The target is an ATPase F1/V1/A1 complex alpha/beta subunit N-terminal domain-containing protein from an Armatimonadota bacterium.

Target sequence: MVVGKIWRISGPLVIAENMKGAQVYEVVEVGDEALIGEIIGLEGDRAIIQVYEDTGGLTVGEKVVGTGKPLLPY

Starting nanobody, numbered sequentially: EVQLVESGGGVVQPGGSLRLSCAASGSISSAIIMAWYRQAPGKQRELVALILRNGRTRSADSVKGRFTISRVNAKDTVYLQMNSLRPEDTALYYCYMLIRTGLVSFDYWGQGTLVTVSS

Computed backbone of the complex, before any changes:
């Protein structure tokens, strides 16, 4: 299970760092409120996450927890 | 272990409506996502609609405005209301559940219910 931290928040997008081992399309819980999102891209140890819920209460440094489960089947 | 059983599929004319049900063998209140997927013959399985733990929903563009996902936690059941059905909606429809228990996540799939839209 991957646990990272919010590095940047840009509207519905969140960039998390320390996300090595995460996969594209993986469902993630974002922030202390565990907002639901999906990884849409990976770059180095960072993940680009589309958050499905309002991100207005998030702050940089909050945790991001990977589920290891992508939404799309293979 | 959770089992998901879909029902409500059938044959319907274009423009018609169907309501699919997905009954879970256990509580769905802790599921972080419940979803409906579909797979037409010769095509890849695709996400149709999802509903989050807090009740927010998202739908594929191809079904937006026509299909509505909902959940009733007291019945451990998720529904897909399908209106204005089109022949291209013909597919095997699957229920999906994603749950996190502690540090581990599990996903579950139903066996599917067939929807055929034809005149």
């Amino acid at each position: 299970m991957v646990v990272g931290k919010i590095w940047r928040i840009s509207g519905p997008l969140v960039i998390a760092e320390n996300m090595k081992g995460a996969q594209v399309y993986e469902v993630v819980e974002v922030g202390d409120e565990a907002l639901i999102g999906e990884i849409i891209g990976l770059e180095g140890d960072r993940a680009i996450i589309q958050v499905y819920e309002d991100t207005g209460g998030l702050t940089v440094g909050e945790k991001v927890v990977g589920t290891g489960k992508p939404l799309l089947p293979y | 272990e959770v089992q998901l059983v879909e029902s409500g599929g059938g044959v319907v004319q274009p423009g018609g409506s169907l309501r699919l049900s997905c009954a879970a063998s256990g509580s769905i209140s802790s599921a972080i996502i419940m979803a409906w997927y579909r797979q037409a013959p010769g095509k890849q399985r695709e996400l149709v609609a999802l509903i989050l733990r807090n009740g927010r929903t998202r739908s594929a563009d191809s079904v937006k405005g026509r299909f509505t996902i909902s959940r009733v936690n007291a019945k451990d059941t998720v529904y897909l209301q399908m209106n204005s059905l089109r022949p291209e909606d013909t597919a095997l429809y699957y229920c999906y559940m994603l749950i996190r228990t502690g540090l581990v996540s599990f996903d579950y799939w139903g066996q599917g219910t067939l929807v055929t839209v034809s005149s």

All structures here, and every verdict on whether a substitution helped, hurt or preserved binding, were computed rather than measured.

Round 1 tried I32P in CDR1, and predicted affinity was far lower. The isoleucine had only grazed target V27, E29, I36 and T67, yet the proline variant could not be placed reliably on the target. Proline restricts the backbone and removes its amide hydrogen, so it may have distorted the loop.

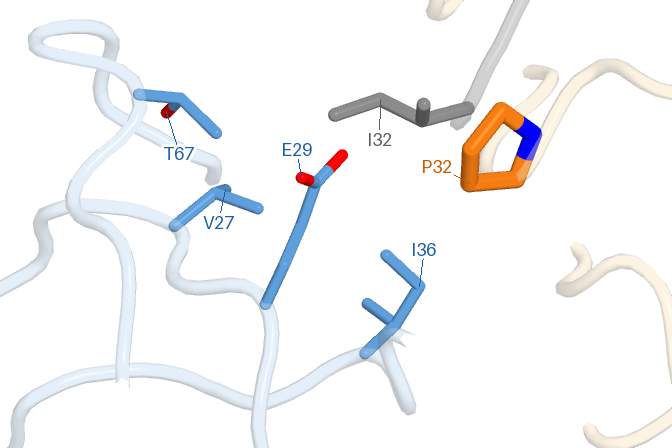
I32P beside target V27, E29, I36 and T67, with the old side chain gray, the new one orange and target residues blue. The close-ups each come from a single predicted structure, whose polar contacts are dashed; some don't hold up in repeat predictions, and the text doesn't count them.

In round 2, L98F in CDR3 scored far below the starting design. The leucine had rested against target V27 and K69, whereas phenylalanine gave no trustworthy binding mode. Both are hydrophobic, which suggests that the larger, rigid ring did not fit.

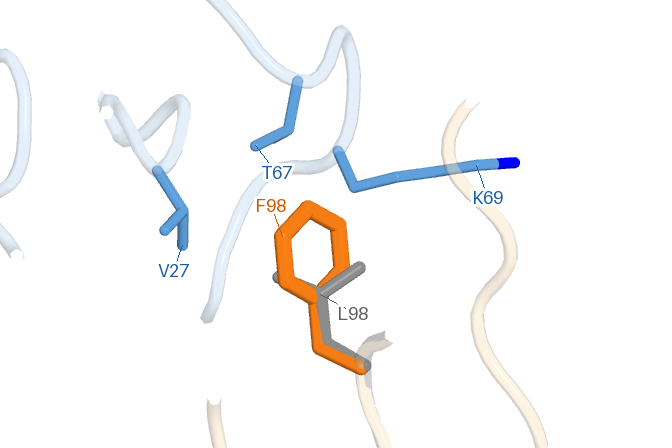
L98F overlaid on the earlier pose, with target V27, T67 and K69.

Round 3 tested L98A, which was computed to be strongly unfavorable. The binder's placement was again uncertain, and alanine was probably too short to cover target V27 and K69. Together, the two variants pointed to a site suited to leucine's size.

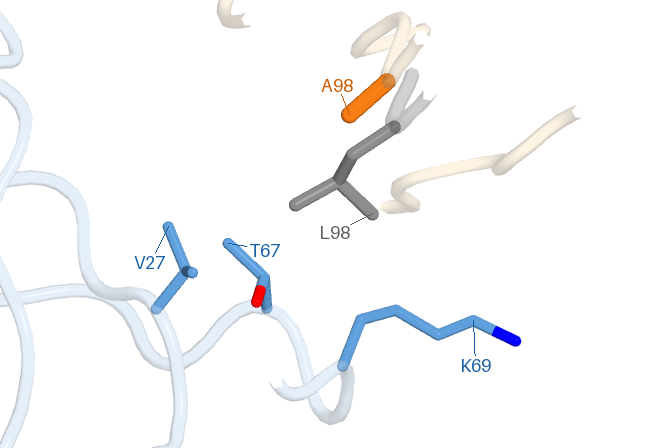
L98A with target V27, T67 and K69.

Round 4 brought R100E in CDR3, with a large negative predicted effect. The arginine had lain against target E29 and V65 and formed a salt bridge with E29. No convincing complex emerged with glutamate, plausibly because an attractive charge pair had become a repulsive one.

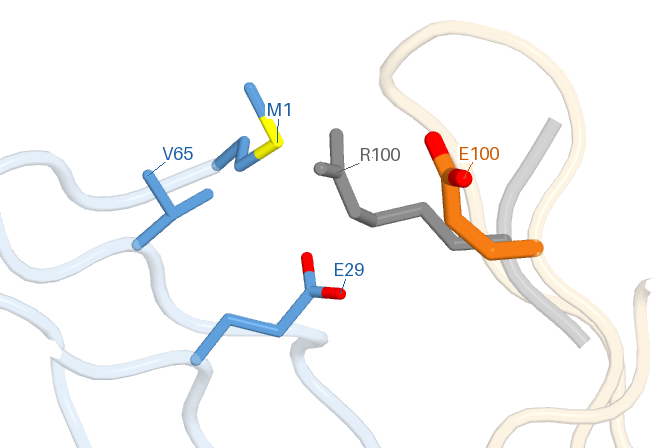
R100E overlaid on the earlier pose, with target M1, E29 and V65.

With R53K in CDR2, round 5 gave much lower predicted affinity. Binder R53 had made its own salt bridge to target E29, and lysine left the binding mode unresolved despite keeping the charge. Arginine's longer reach or its flat, hydrogen-bonding guanidinium group may have been needed.

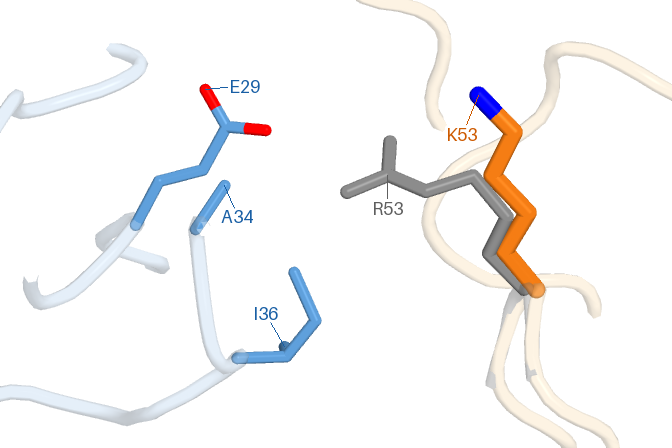
R53K overlaid on the earlier pose, with target E29, A34 and I36.

Round 6, D107I in CDR3, scored far below the start. The aspartate had sat against target K69 and formed a salt bridge with it. Isoleucine cannot pair with that charge, a likely reason why the variant had no dependable placement.

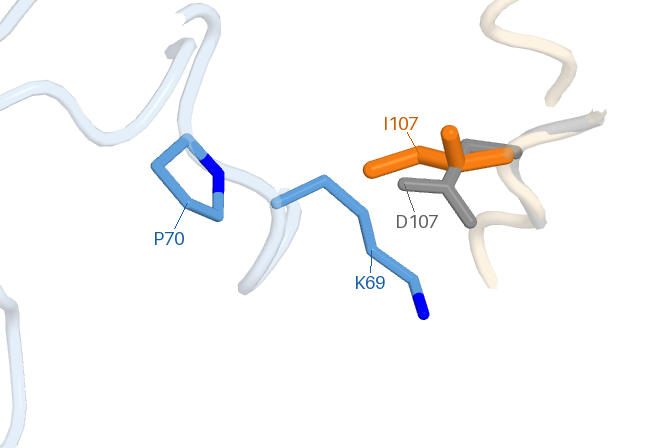
D107I overlaid on the earlier pose, with target K69 and P70.

The predicted effect of I33A in CDR1, in round 7, was negative. The isoleucine had covered a hydrophobic patch formed by target V27, I36 and L71. With alanine the pose was uncertain, and a lone methyl group would presumably bury much less of that patch.

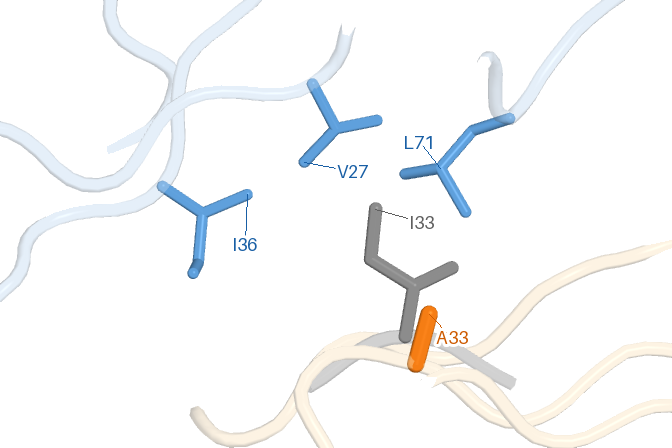
I33A with target V27, I36 and L71.

Round 8 tried L52I in CDR2, and predicted affinity was higher. Isoleucine met the same target residues as leucine: I36, Y52 and E53. Elsewhere, binder R53 gained a hydrogen bond to the backbone of target A34, binder N54 settled against target E53, and binder L98 reached target T67, while binder S105 lost its hydrogen bond to the T67 backbone. Branching closer to the main chain may have subtly reseated the loops. This became the best design so far.

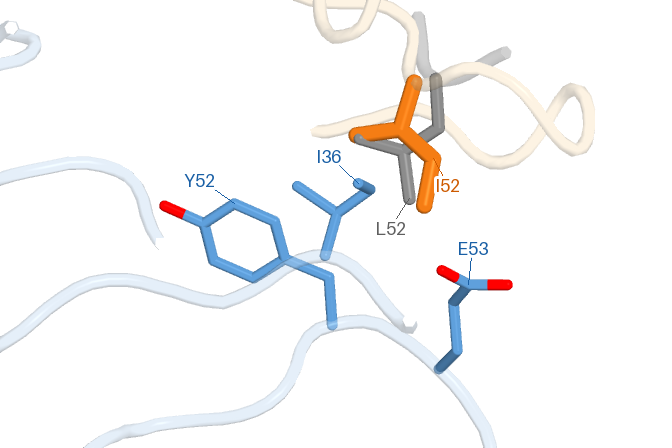
L52I with target I36, Y52 and E53.

Round 9 added S105A in CDR3, which was computed to be favorable and was also kept. Alanine leaned on target T67 as serine had, and binder I32 now pressed against target E29. The serine had already lost its hydrogen bond to the target, so removing the hydroxyl may have spared the cost of burying an unpaired polar group.

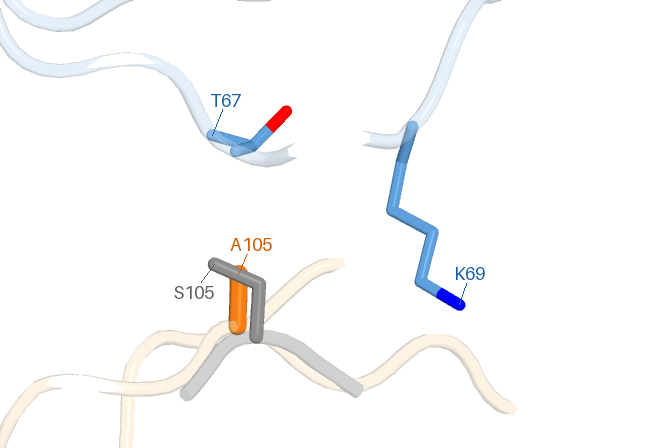
S105A with target T67 and K69.

In round 10, R53N scored far below L52I+S105A. The arginine had held both the salt bridge to target E29 and the hydrogen bond to the target A34 backbone. Asparagine, shorter and neutral, yielded no reliable complex. As with lysine, this suggested a need for arginine's geometry along with its charge.

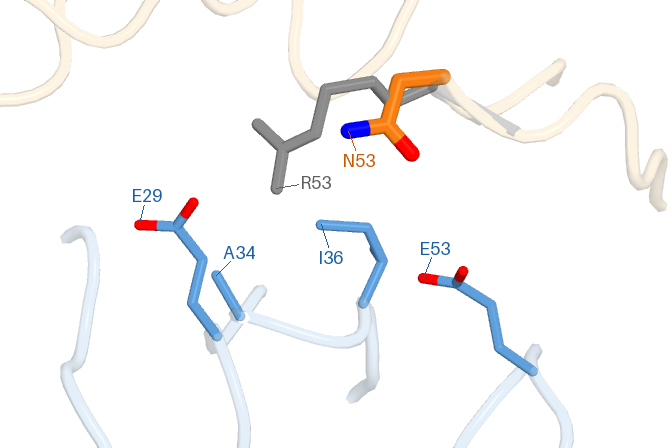
R53N overlaid on the earlier pose, with target E29, A34, I36 and E53.

D107S, in round 11, had a strongly negative predicted effect. The packing and salt bridge with target K69 disappeared, serine found no lasting partner on the target, and the binder adopted a different pose. Since both a hydrophobic and a small polar replacement fared badly, the negative charge was probably what counted.

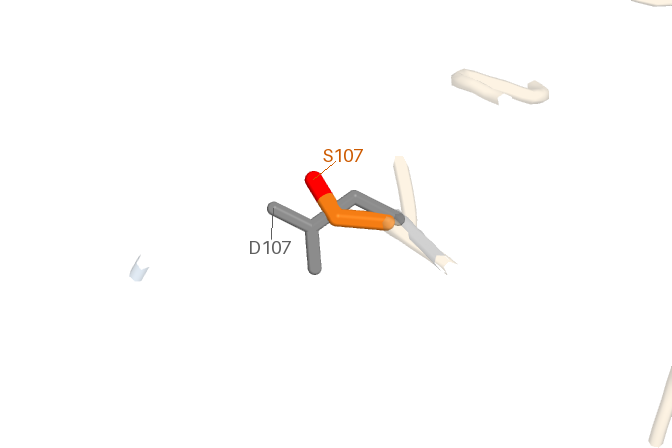
D107S, with the old binder superimposed on the new pose.

Round 12 tested L50I in CDR2, and predicted affinity was about unchanged. Leucine had packed against target L71, whereas isoleucine only brushed target Y52 and L71. The looser contact had no evident cost in this background, but it brought no gain either, so leucine stayed.

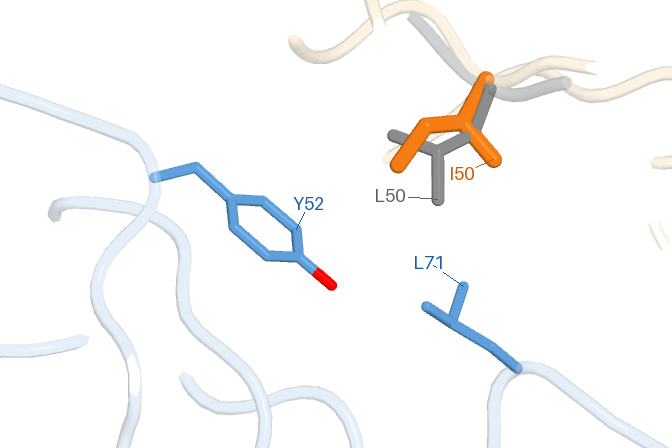
L50I with target Y52 and L71.

In round 13, A105Q was computed to be highly unfavorable. Alanine had fitted against target T67, and the glutamine variant could not be positioned with any certainty. Serine and alanine had both been accommodated, so the site likely had room only for a small side chain.

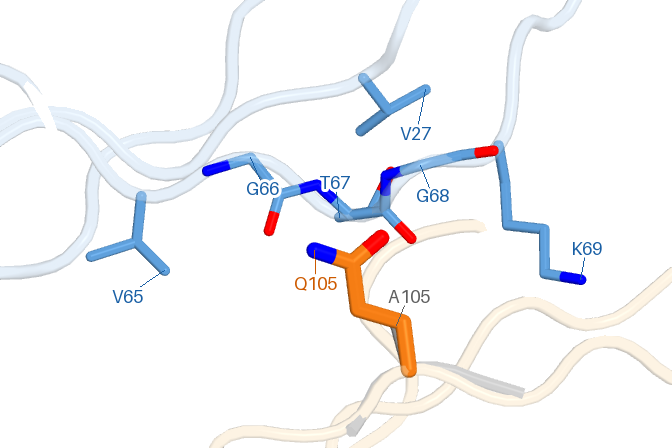
A105Q overlaid on the earlier pose, with target V27, V65, G66, T67, G68 and K69.

Round 14 introduced N54K in CDR2, and the predicted effect was positive. Asparagine had touched and hydrogen-bonded to target E53, while lysine merely skimmed target L35 and E53. Binder I33 also lost its packing with target L71. These contacts do not explain the gain, although longer-range attraction between lysine and the acidic E53 is one possibility. L52I+N54K+S105A was carried forward as the best design so far.

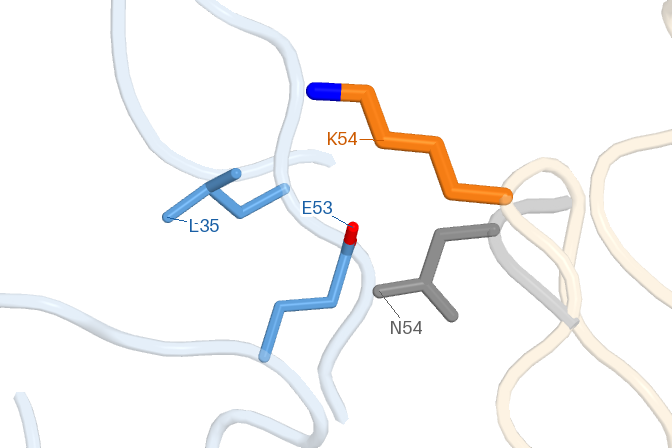
N54K with target L35 and E53.

Round 15 tried Y96S at the base of CDR3, and predicted affinity was far lower. Tyrosine had made only glancing contact with target K69 and P70, and serine made none that persisted. So small a loss hardly accounts for the result. The ring may instead have supported the nanobody's own structure beneath the loop.

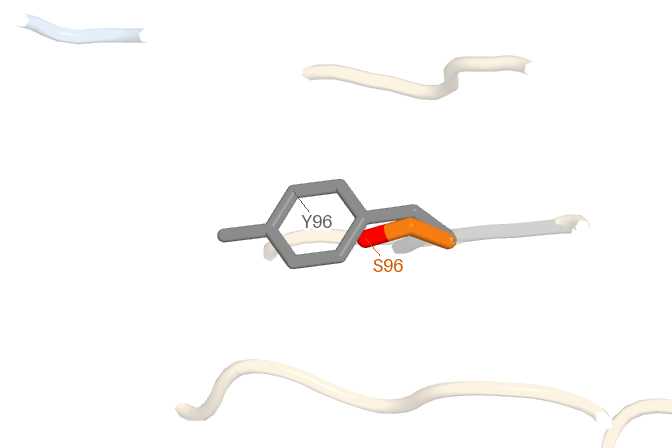
Y96S, with the old binder superimposed on the new pose.

The reversion I52L, in round 16, scored below the best design so far. Either residue lay against target I36, Y52 and E53, and leucine even restored the contact between binder I33 and target L71. The preference for isoleucine thus held in a second background, presumably through shape, since its partners were the same.

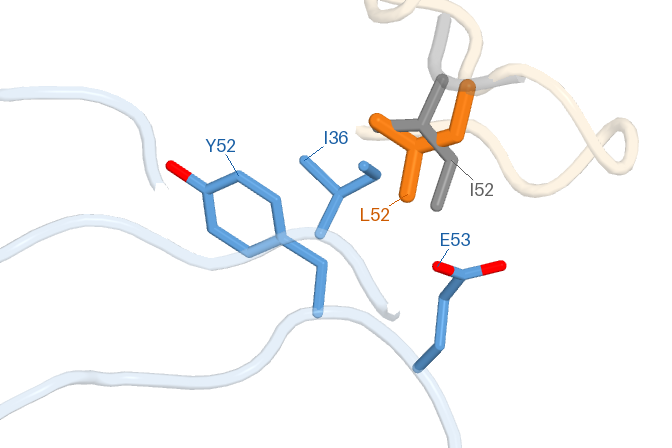
I52L with target I36, Y52 and E53.

R100K, in round 17, was computed to be very unfavorable. Arginine had formed a salt bridge with target E29 and, by this stage, a hydrogen bond to the target G66 backbone. Lysine instead paired with target E53 and bonded to the backbone of target E33 and A34. Meanwhile, binder I32, L50 and L98 lost their packing against target E29, L71 and T67, respectively. The new polar contacts apparently could not make up for a poorer overall fit.

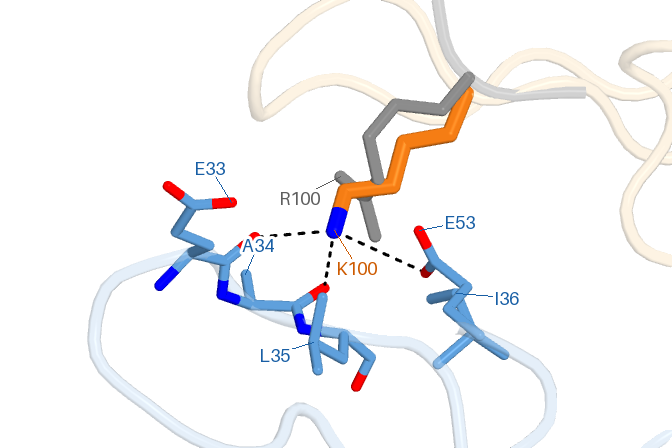
R100K, with the old binder superimposed on the new pose beside target E33, A34, L35, I36 and E53.

Round 18 revisited L50I, and predicted affinity was lower. With N54K present, leucine had been resting on both target Y52 and L71, and isoleucine kept only Y52. Leucine may have contributed more here than in round 12, which would explain how a once neutral substitution came to carry a cost.

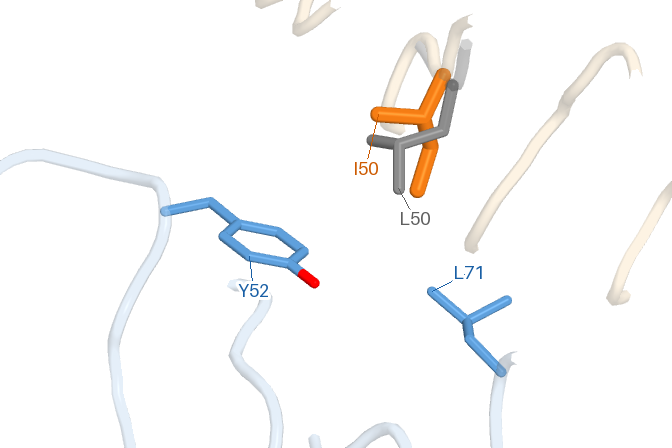
L50I with target Y52 and L71.

For R100L, in round 19, the predicted effect was strongly negative. Leucine touched target M1 and E29 but could supply neither the E29 salt bridge nor the hydrogen bond to target G66. Binder A105 gained contact with target K69, while binder I32, L50 and L98 lost the same packing as with lysine. Glutamate, lysine and leucine all fell well short, suggesting that arginine's combined charge and shape helped align the interface.

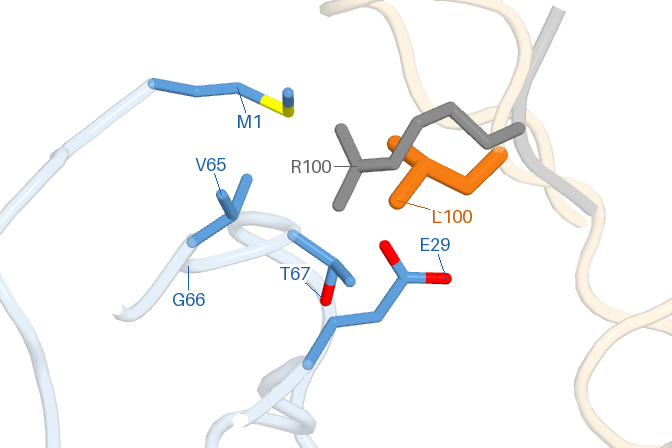
R100L with target M1, E29, V65, G66 and T67.

The best design overall was L52I+N54K+S105A, which scored far above the start and had a confidently modelled interface.

Final sequence: EVQLVESGGGVVQPGGSLRLSCAASGSISSAIIMAWYRQAPGKQRELVALIIRKGRTRSADSVKGRFTISRVNAKDTVYLQMNSLRPEDTALYYCYMLIRTGLVAFDYWGQGTLVTVSS

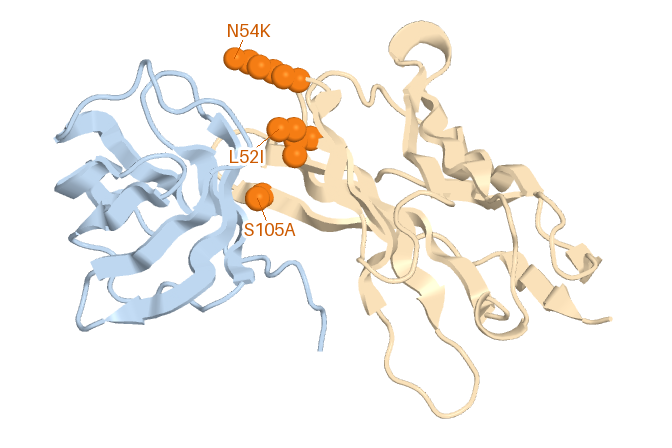
The final complex, with the target pale blue, the binder pale orange and the side chains from L52I+N54K+S105A as orange spheres.

Against this target, the predictions favor specific charge pairs around a closely fitted hydrophobic patch. Binder R53 and R100 both pair with target E29 and hydrogen-bond to the target backbone, at A34 and G66 respectively, while binder D107 pairs with target K69. Medium-sized aliphatic side chains supply much of the packing: binder I32 on target E29 and I36, I33 on target V27 and I36, L50 on target Y52 and L71, I52 on target I36, Y52 and E53, and L98 on target V27, T67 and K69. Alanine is preferred at binder position 105, next to target T67. Binder K54 and Y96 are also favored, despite little direct contact. Binder Y37, R56, R58, L103 and W109 touch the target too, but were never varied.

The predictions argue against replacing binder R53 or R100, even with lysine, and against removing the charge at binder position 107. They also disfavor proline at the binder's position 32, small residues at 33 or 96, a marked size change at 98, a long side chain at 105, and exchanging leucine and isoleucine at 50 or 52 in the final design.